Designing a nanobody against an alphaproteobacterial DNA methyltransferase

A tryptophan stood at the centre of the binding site on this DNA methyltransferase from Alphaproteobacteria, on a strand flanked by a hydrophobic patch and an acidic side chain. The binder was a nanobody of 126 residues. Every structure and outcome described here was a computed prediction, and none came from an assay.

The target, possibly one domain of a larger protein, had this sequence: MFGFDIIHADPPWGFDNWSEKGEDRNPNQHYDTMPWDQIAALPVGELASGNCALFLWAIDPLLDRAFDVMRAWGFRYVTVAFTWAKLNPSGEGYAMGTGYYTRANPEICLLGVTGKMPRMDAGVRQLVVEPRREHSRKPDRIADDIVRLFGDRPRIELFARTARPGWAAWGNQVDKFEGASS

The starting nanobody had this one: QVQLQESGGGLVMTGGSLRLSCAVSGRNRVALKSAWFRQAPGKEREFVSGMDVLLRATYSADSVKDRFTISRDKTKNTVYLQMNSLKPEDTAVYYCAAEQNAYGKLIGRAESFKYWGQGTQVTVSS

Predicted complex (target, then binder):
């Protein structure tokens, strides 16, 4: 059967189309957000082989919905795979985000699985301390750490902005078919 | 690396039906965007029907819209083109195409697809 053993997804989280619009300093500031329920509706589970690990980035205000998305895609939650503690771009000090309550910093990547996914390297660390970059771009080492954790398996990045060697990619641009309707 | 192999072509009478199959094989691969194109002798290759797997969106050329249906079988990793009410002008070599990068990429353009099959002949007689 054709499928991926590893899916790494960084969705452009947004609220319902009719409930809340983008907030000033929240992650929804960048273009082309997708409402979380539309993210959940994508048939991502159809991309998975019988044994597949999902690495799903979440945003704090929609963390509860990230679990719903994971389940809708057909994965059971296992643990937090990575916690990215953001340094300022200079590398000096921890970034201070916005928030309605506490000031935000870390971003969390959830691990879900279907089937069995044994670890191949016991030394991959959950805590990732790296400078933040433009538009919440995740540290490049994460992709390498995933391969260390589970090995050289068929793998895809969803909502990708650029190609990465060794990874299939889906995302970064929407083209429409001219002259057609479905 | 994705490889595509078409089958199911042949000779059929006007008004008949055929189902073309495109087996997708190769390492590490799901076809995220699939399409069928066709080429009649002396003409340019033209779009017939296509799909984006993750958006669950299908598209068809106006000339075949109500007669041809693209579909996918995940378990067999196979893309189909169901061709009904065939006409002599449907006679062509039919090609399967696939792409693994960029969602929403324009499905109606041949340059949107990196991977192509060898083609299967469909001949519709009177």

Residues are numbered sequentially along each chain, without an antibody numbering scheme. At the start, the tryptophan, Trp170, was met by the binder's Leu32 in CDR1 and Leu54 and Leu55 in CDR2. The binder's Arg56 and Arg72 paired with the target's Glu46, while CDR3 lay along the target's C-terminal stretch. Each round made one swap in the reference, meaning the best design so far.

Round 1 tried G104V in CDR3, which was predicted to diminish binding. The binder's Gly104 had only grazed the target's Gln173, Val174 and Lys176, and with valine the nanobody could not be placed with confidence. Glycine fits tight spaces and allows unusual backbone angles, so the branched side chain may have crowded or strained the loop.

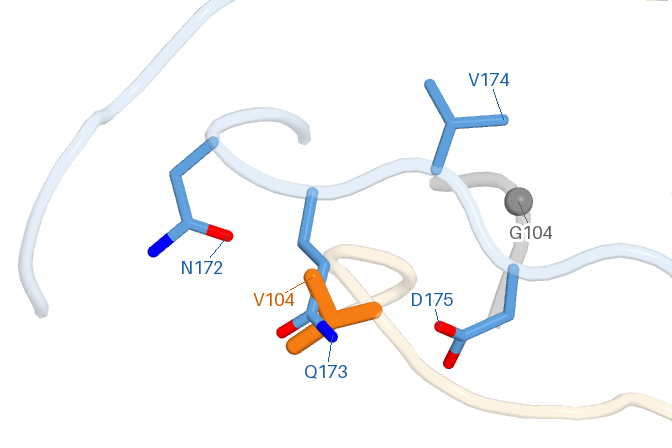
G104V laid onto the earlier design's pose near Asn172, Gln173, Val174 and Asp175, with the old side chain gray, the new one orange and target residues blue. Each close-up shows one of several predicted models, with close polar atoms joined by dashes; the description keeps to bonds found in a majority of the models.

Round 2 made L106R, also in CDR3, and the modelled interface improved. Leucine had rested against the target's Lys176, whereas arginine lightly touched Val174 and Asp175. Elsewhere, the binder's Lys33 gained a salt bridge to Asp175. A positive charge plausibly suited this acidic neighbourhood, although arginine formed no salt bridge itself and may have acted indirectly. This variant became the reference.

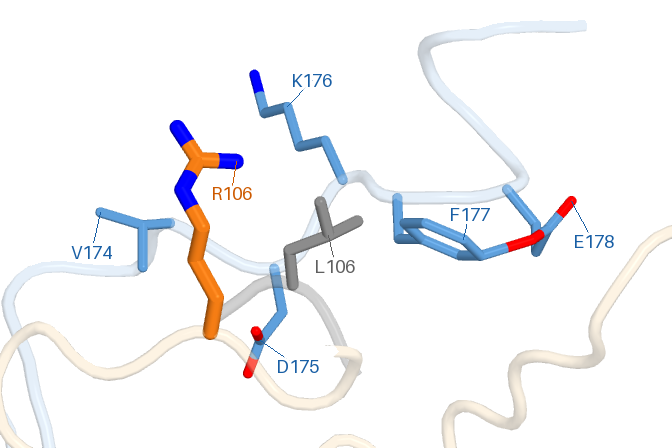
L106R beside target residues Val174 through Glu178.

In round 3, R56F in CDR2 gave a poorer predicted binder. Arginine had both lain against the target's Pro43 and formed a salt bridge with Glu46. Phenylalanine can cover a proline but cannot pair with a carboxylate, which may be why no reliable pose emerged.

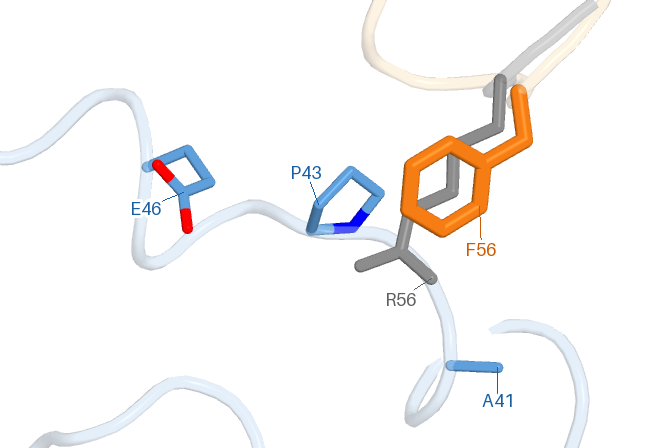
R56F with the target's Ala41, Pro43 and Glu46.

Round 4 tested G104I, which was inferior by the score. In this reference the glycine skimmed the target's Gly171 and Val174, and isoleucine left the binding position uncertain. Like valine, it branches close to the backbone and may have restricted the loop.

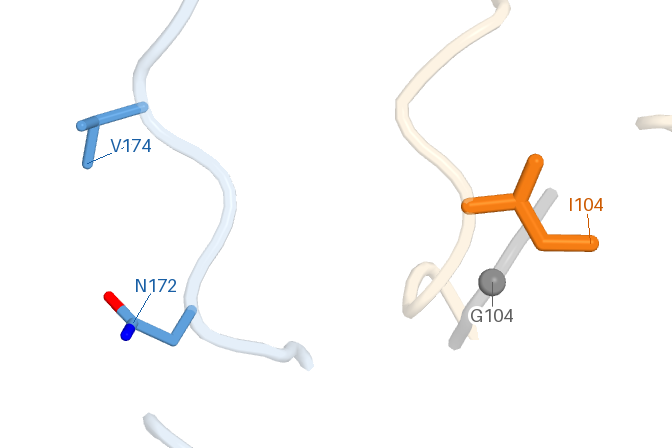
G104I near the target's Asn172 and Val174.

With G104L in round 5, the modelled interface deteriorated. Glycine's light touch on the target's Gly171 and Val174 again gave way to an unreliable pose. Leucine branches farther from the backbone, so close branching alone could not explain the trouble here.

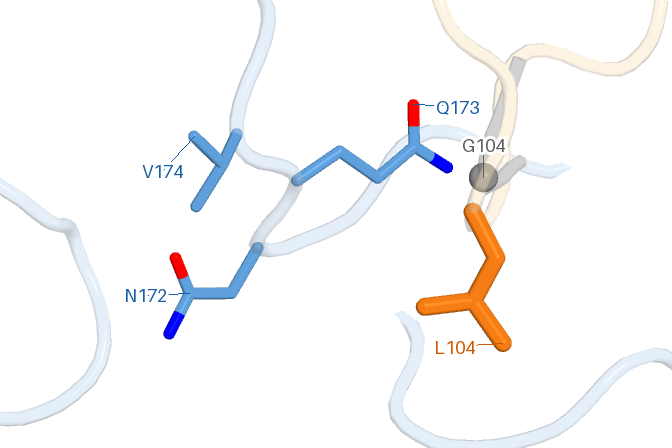
G104L alongside the target's Asn172, Gln173 and Val174.

Round 6 introduced Q100W in CDR3 and left predicted binding about the same. Both side chains merely brushed the target's Ala168 and Ala169, so the large ring apparently found nothing to fill. In CDR1, Asn28 gained contact with the target's Phe2 and a backbone hydrogen bond with Gly3, and Arg29 replaced Val30 against Phe4. Glutamine was kept.

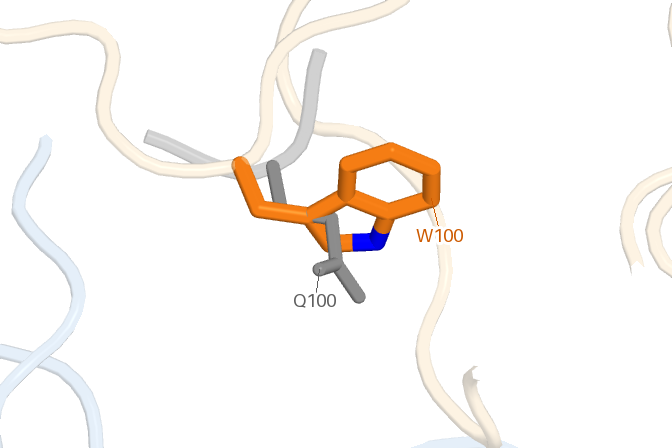
Q100W, with no target residue close enough to be drawn.

The swap in round 7, K105Y, was predicted to diminish binding. This CDR3 lysine had only fleeting contact with the target's Val174 and Asp175, yet the tyrosine variant had no dependable pose. Losing a positive charge near Asp175 could have mattered, but such faint contacts did not settle the cause.

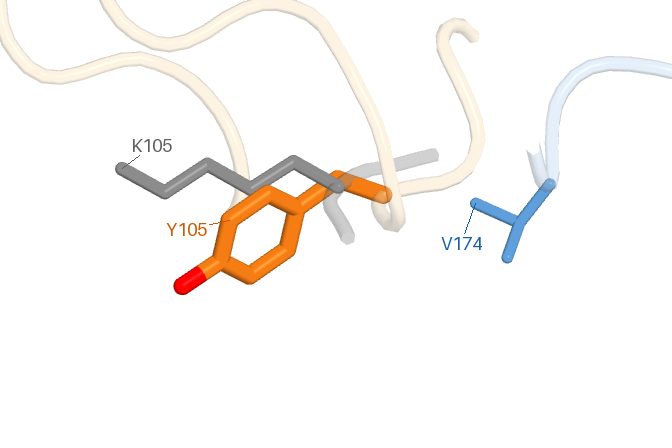
K105Y laid onto the earlier design's pose near the target's Val174.

Round 8 brought I107Y in CDR3, which was roughly level by the score. Isoleucine had grazed the target's Asp175, and tyrosine made no lasting contact. The binder also lost the salt bridge from Lys33 to Asp175 and a backbone hydrogen bond from Tyr103 to the target's Ala169. The contacts did not explain why those losses cost so little, and isoleucine stayed.

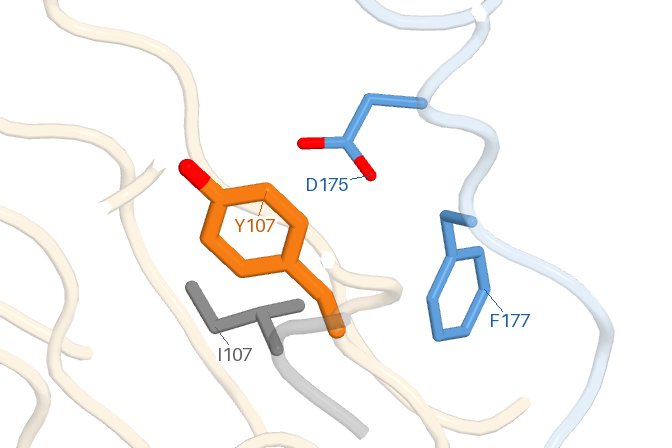
I107Y near the target's Asp175 and Phe177.

In round 9, G104A produced a poorer predicted binder. A single added methyl group, where glycine had skimmed the target's Gly171 and Val174, was enough to make the pose uncertain. Together with valine, isoleucine and leucine, this suggested that the position needed either glycine's backbone freedom or its lack of a side chain.

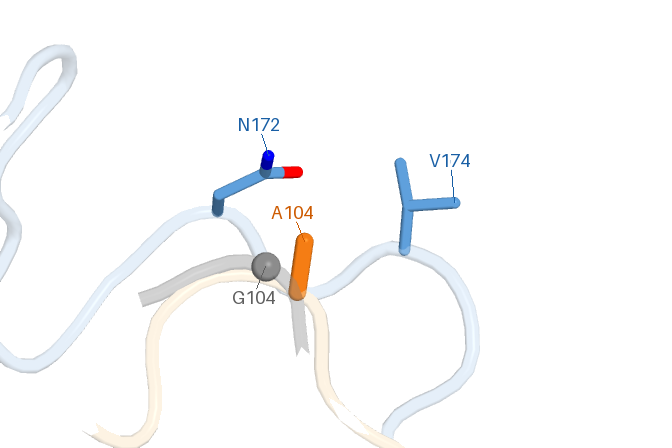
G104A with the target's Asn172 and Val174.

Round 10 tried L54Y in CDR2, and the modelled interface deteriorated sharply. Leucine had nestled among the target's Pro43, Val44, Leu47 and Trp170, while the tyrosine variant could not be docked convincingly. This hydrophobic pocket probably had too little room for a long, rigid ring and no partner for its hydroxyl.

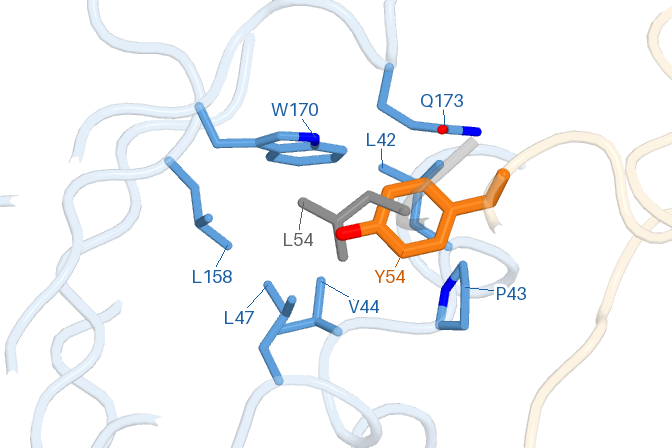
L54Y among target residues including Pro43, Val44, Leu47 and Trp170.

Round 11 tested R56W, which proved inferior by the score. Arginine's contact with the target's Pro43 and its salt bridge to Glu46 gave way to an uncertain pose, as with phenylalanine. Both aromatic swaps removed the charge, so the simplest inference was that this position needed to pair with Glu46, though ring shape may also have counted.

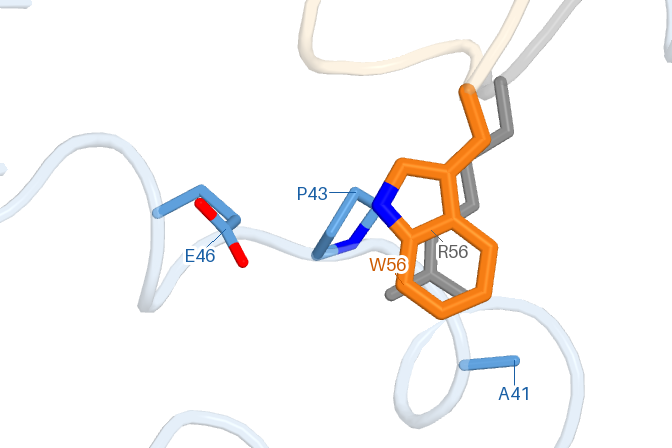
R56W beside the target's Ala41, Pro43 and Glu46.

In round 12, Y103V in CDR3 was predicted to boost binding. In the reference, tyrosine lay against the target's Ala160, Arg161 and Thr162, hydrogen bonded to the backbone of Arg161 and made a backbone bond with Ala169. Valine gave up those bonds but kept the three packing partners and added Ala169 and Trp170. The binder's Gln100 now made a backbone bond with Ala169. The compact side chain may have let the loop settle closer to the strand, and the swap was carried forward.

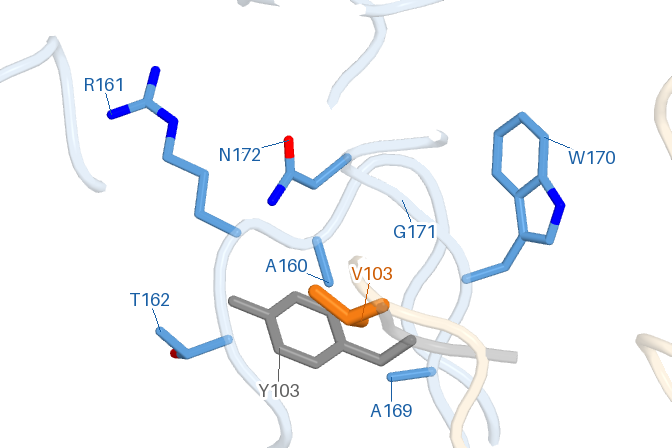
Y103V among target residues including Ala160, Arg161, Thr162, Ala169 and Trp170.

Round 13 made I107L, with no appreciable change in predicted binding. By now isoleucine rested on the target's Asp175 and bonded to it through the binder's backbone, while leucine held no consistent contact. The framework residue Lys74 gained a salt bridge to the target's Glu46, possibly offsetting the loss. The reference was unchanged.

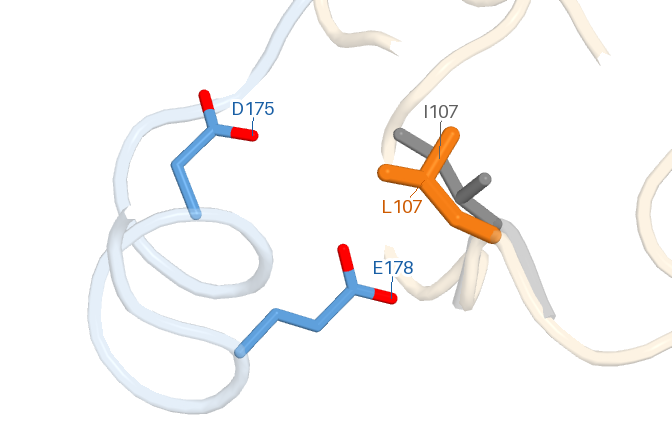
I107L near the target's Asp175 and Glu178.

Round 14 introduced N101I in CDR3 and yielded a better predicted binder. Asparagine had leaned on the target's Ala163, whereas isoleucine lay against Ala168, on the strand leading to Trp170. A nonpolar, strand-favoring side chain plausibly suited that surface. The salt bridge from the binder's Lys74 to Glu46 appeared here too, but it had accompanied no gain in round 13, so it was an unlikely sole cause. This variant became the reference.

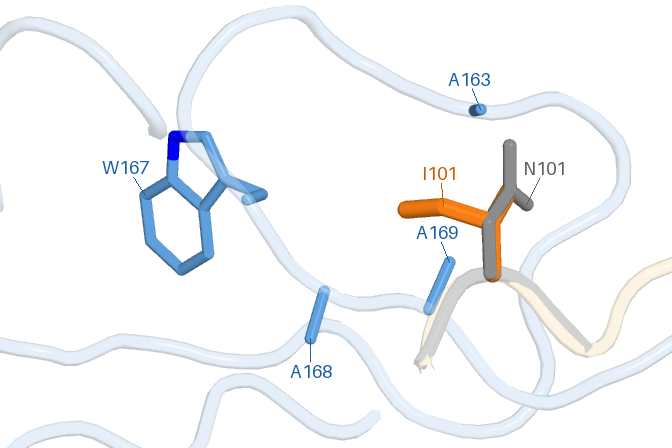
N101I with the target's Ala163, Trp167, Ala168 and Ala169.

With D52Y in CDR2 in round 15, the design was far inferior by the score. Aspartate had sat against the target's Trp170 and hydrogen bonded to it, while tyrosine only brushed Asp175. The pose shifted, and the binder lost the bonds from Lys33 to Gln173 and Asp175 and from Lys74 to Glu46. The bulky ring probably could not fit where the short carboxylate had met the tryptophan.

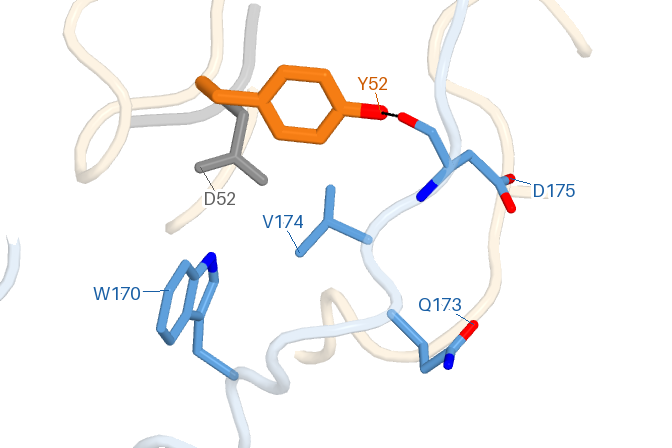
D52Y near the target's Trp170, Gln173, Val174 and Asp175.

The best design overall carried L106R, Y103V and N101I. It was a far better predicted binder than the start, with a confidently modelled interface.

Its sequence was: QVQLQESGGGLVMTGGSLRLSCAVSGRNRVALKSAWFRQAPGKEREFVSGMDVLLRATYSADSVKDRFTISRDKTKNTVYLQMNSLKPEDTAVYYCAAEQIAVGKRIGRAESFKYWGQGTQVTVSS

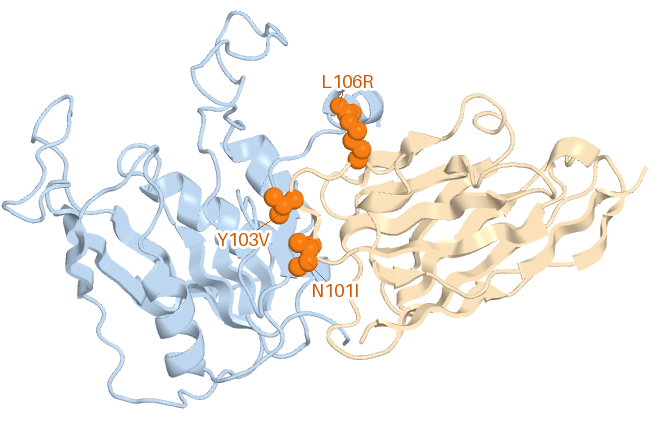
The whole final complex, with the target pale blue, the binder pale orange and the side chains that differ from the start as orange spheres.

The predictions favored a binder built around the target's Trp170, with leucines at binder positions 32, 54 and 55 covering it and the adjoining hydrophobic patch, and a short hydrogen-bonding aspartate at 52. They favored positive charges facing the target's acids: Arg56, Arg72 and Lys74 at Glu46, and Lys33 and Arg106 toward Asp175. In CDR3, they favored aliphatic side chains at 101 and 103 and glycine at 104, in a loop whose backbone bonded to the target's Ala169, Gly171 and Asn172. Positions 100 and 107 tolerated the swaps tried but gained nothing. The changes to avoid, by these predictions, were aromatic rings at 52, 54, 56 and 105, and even a small side chain at 104.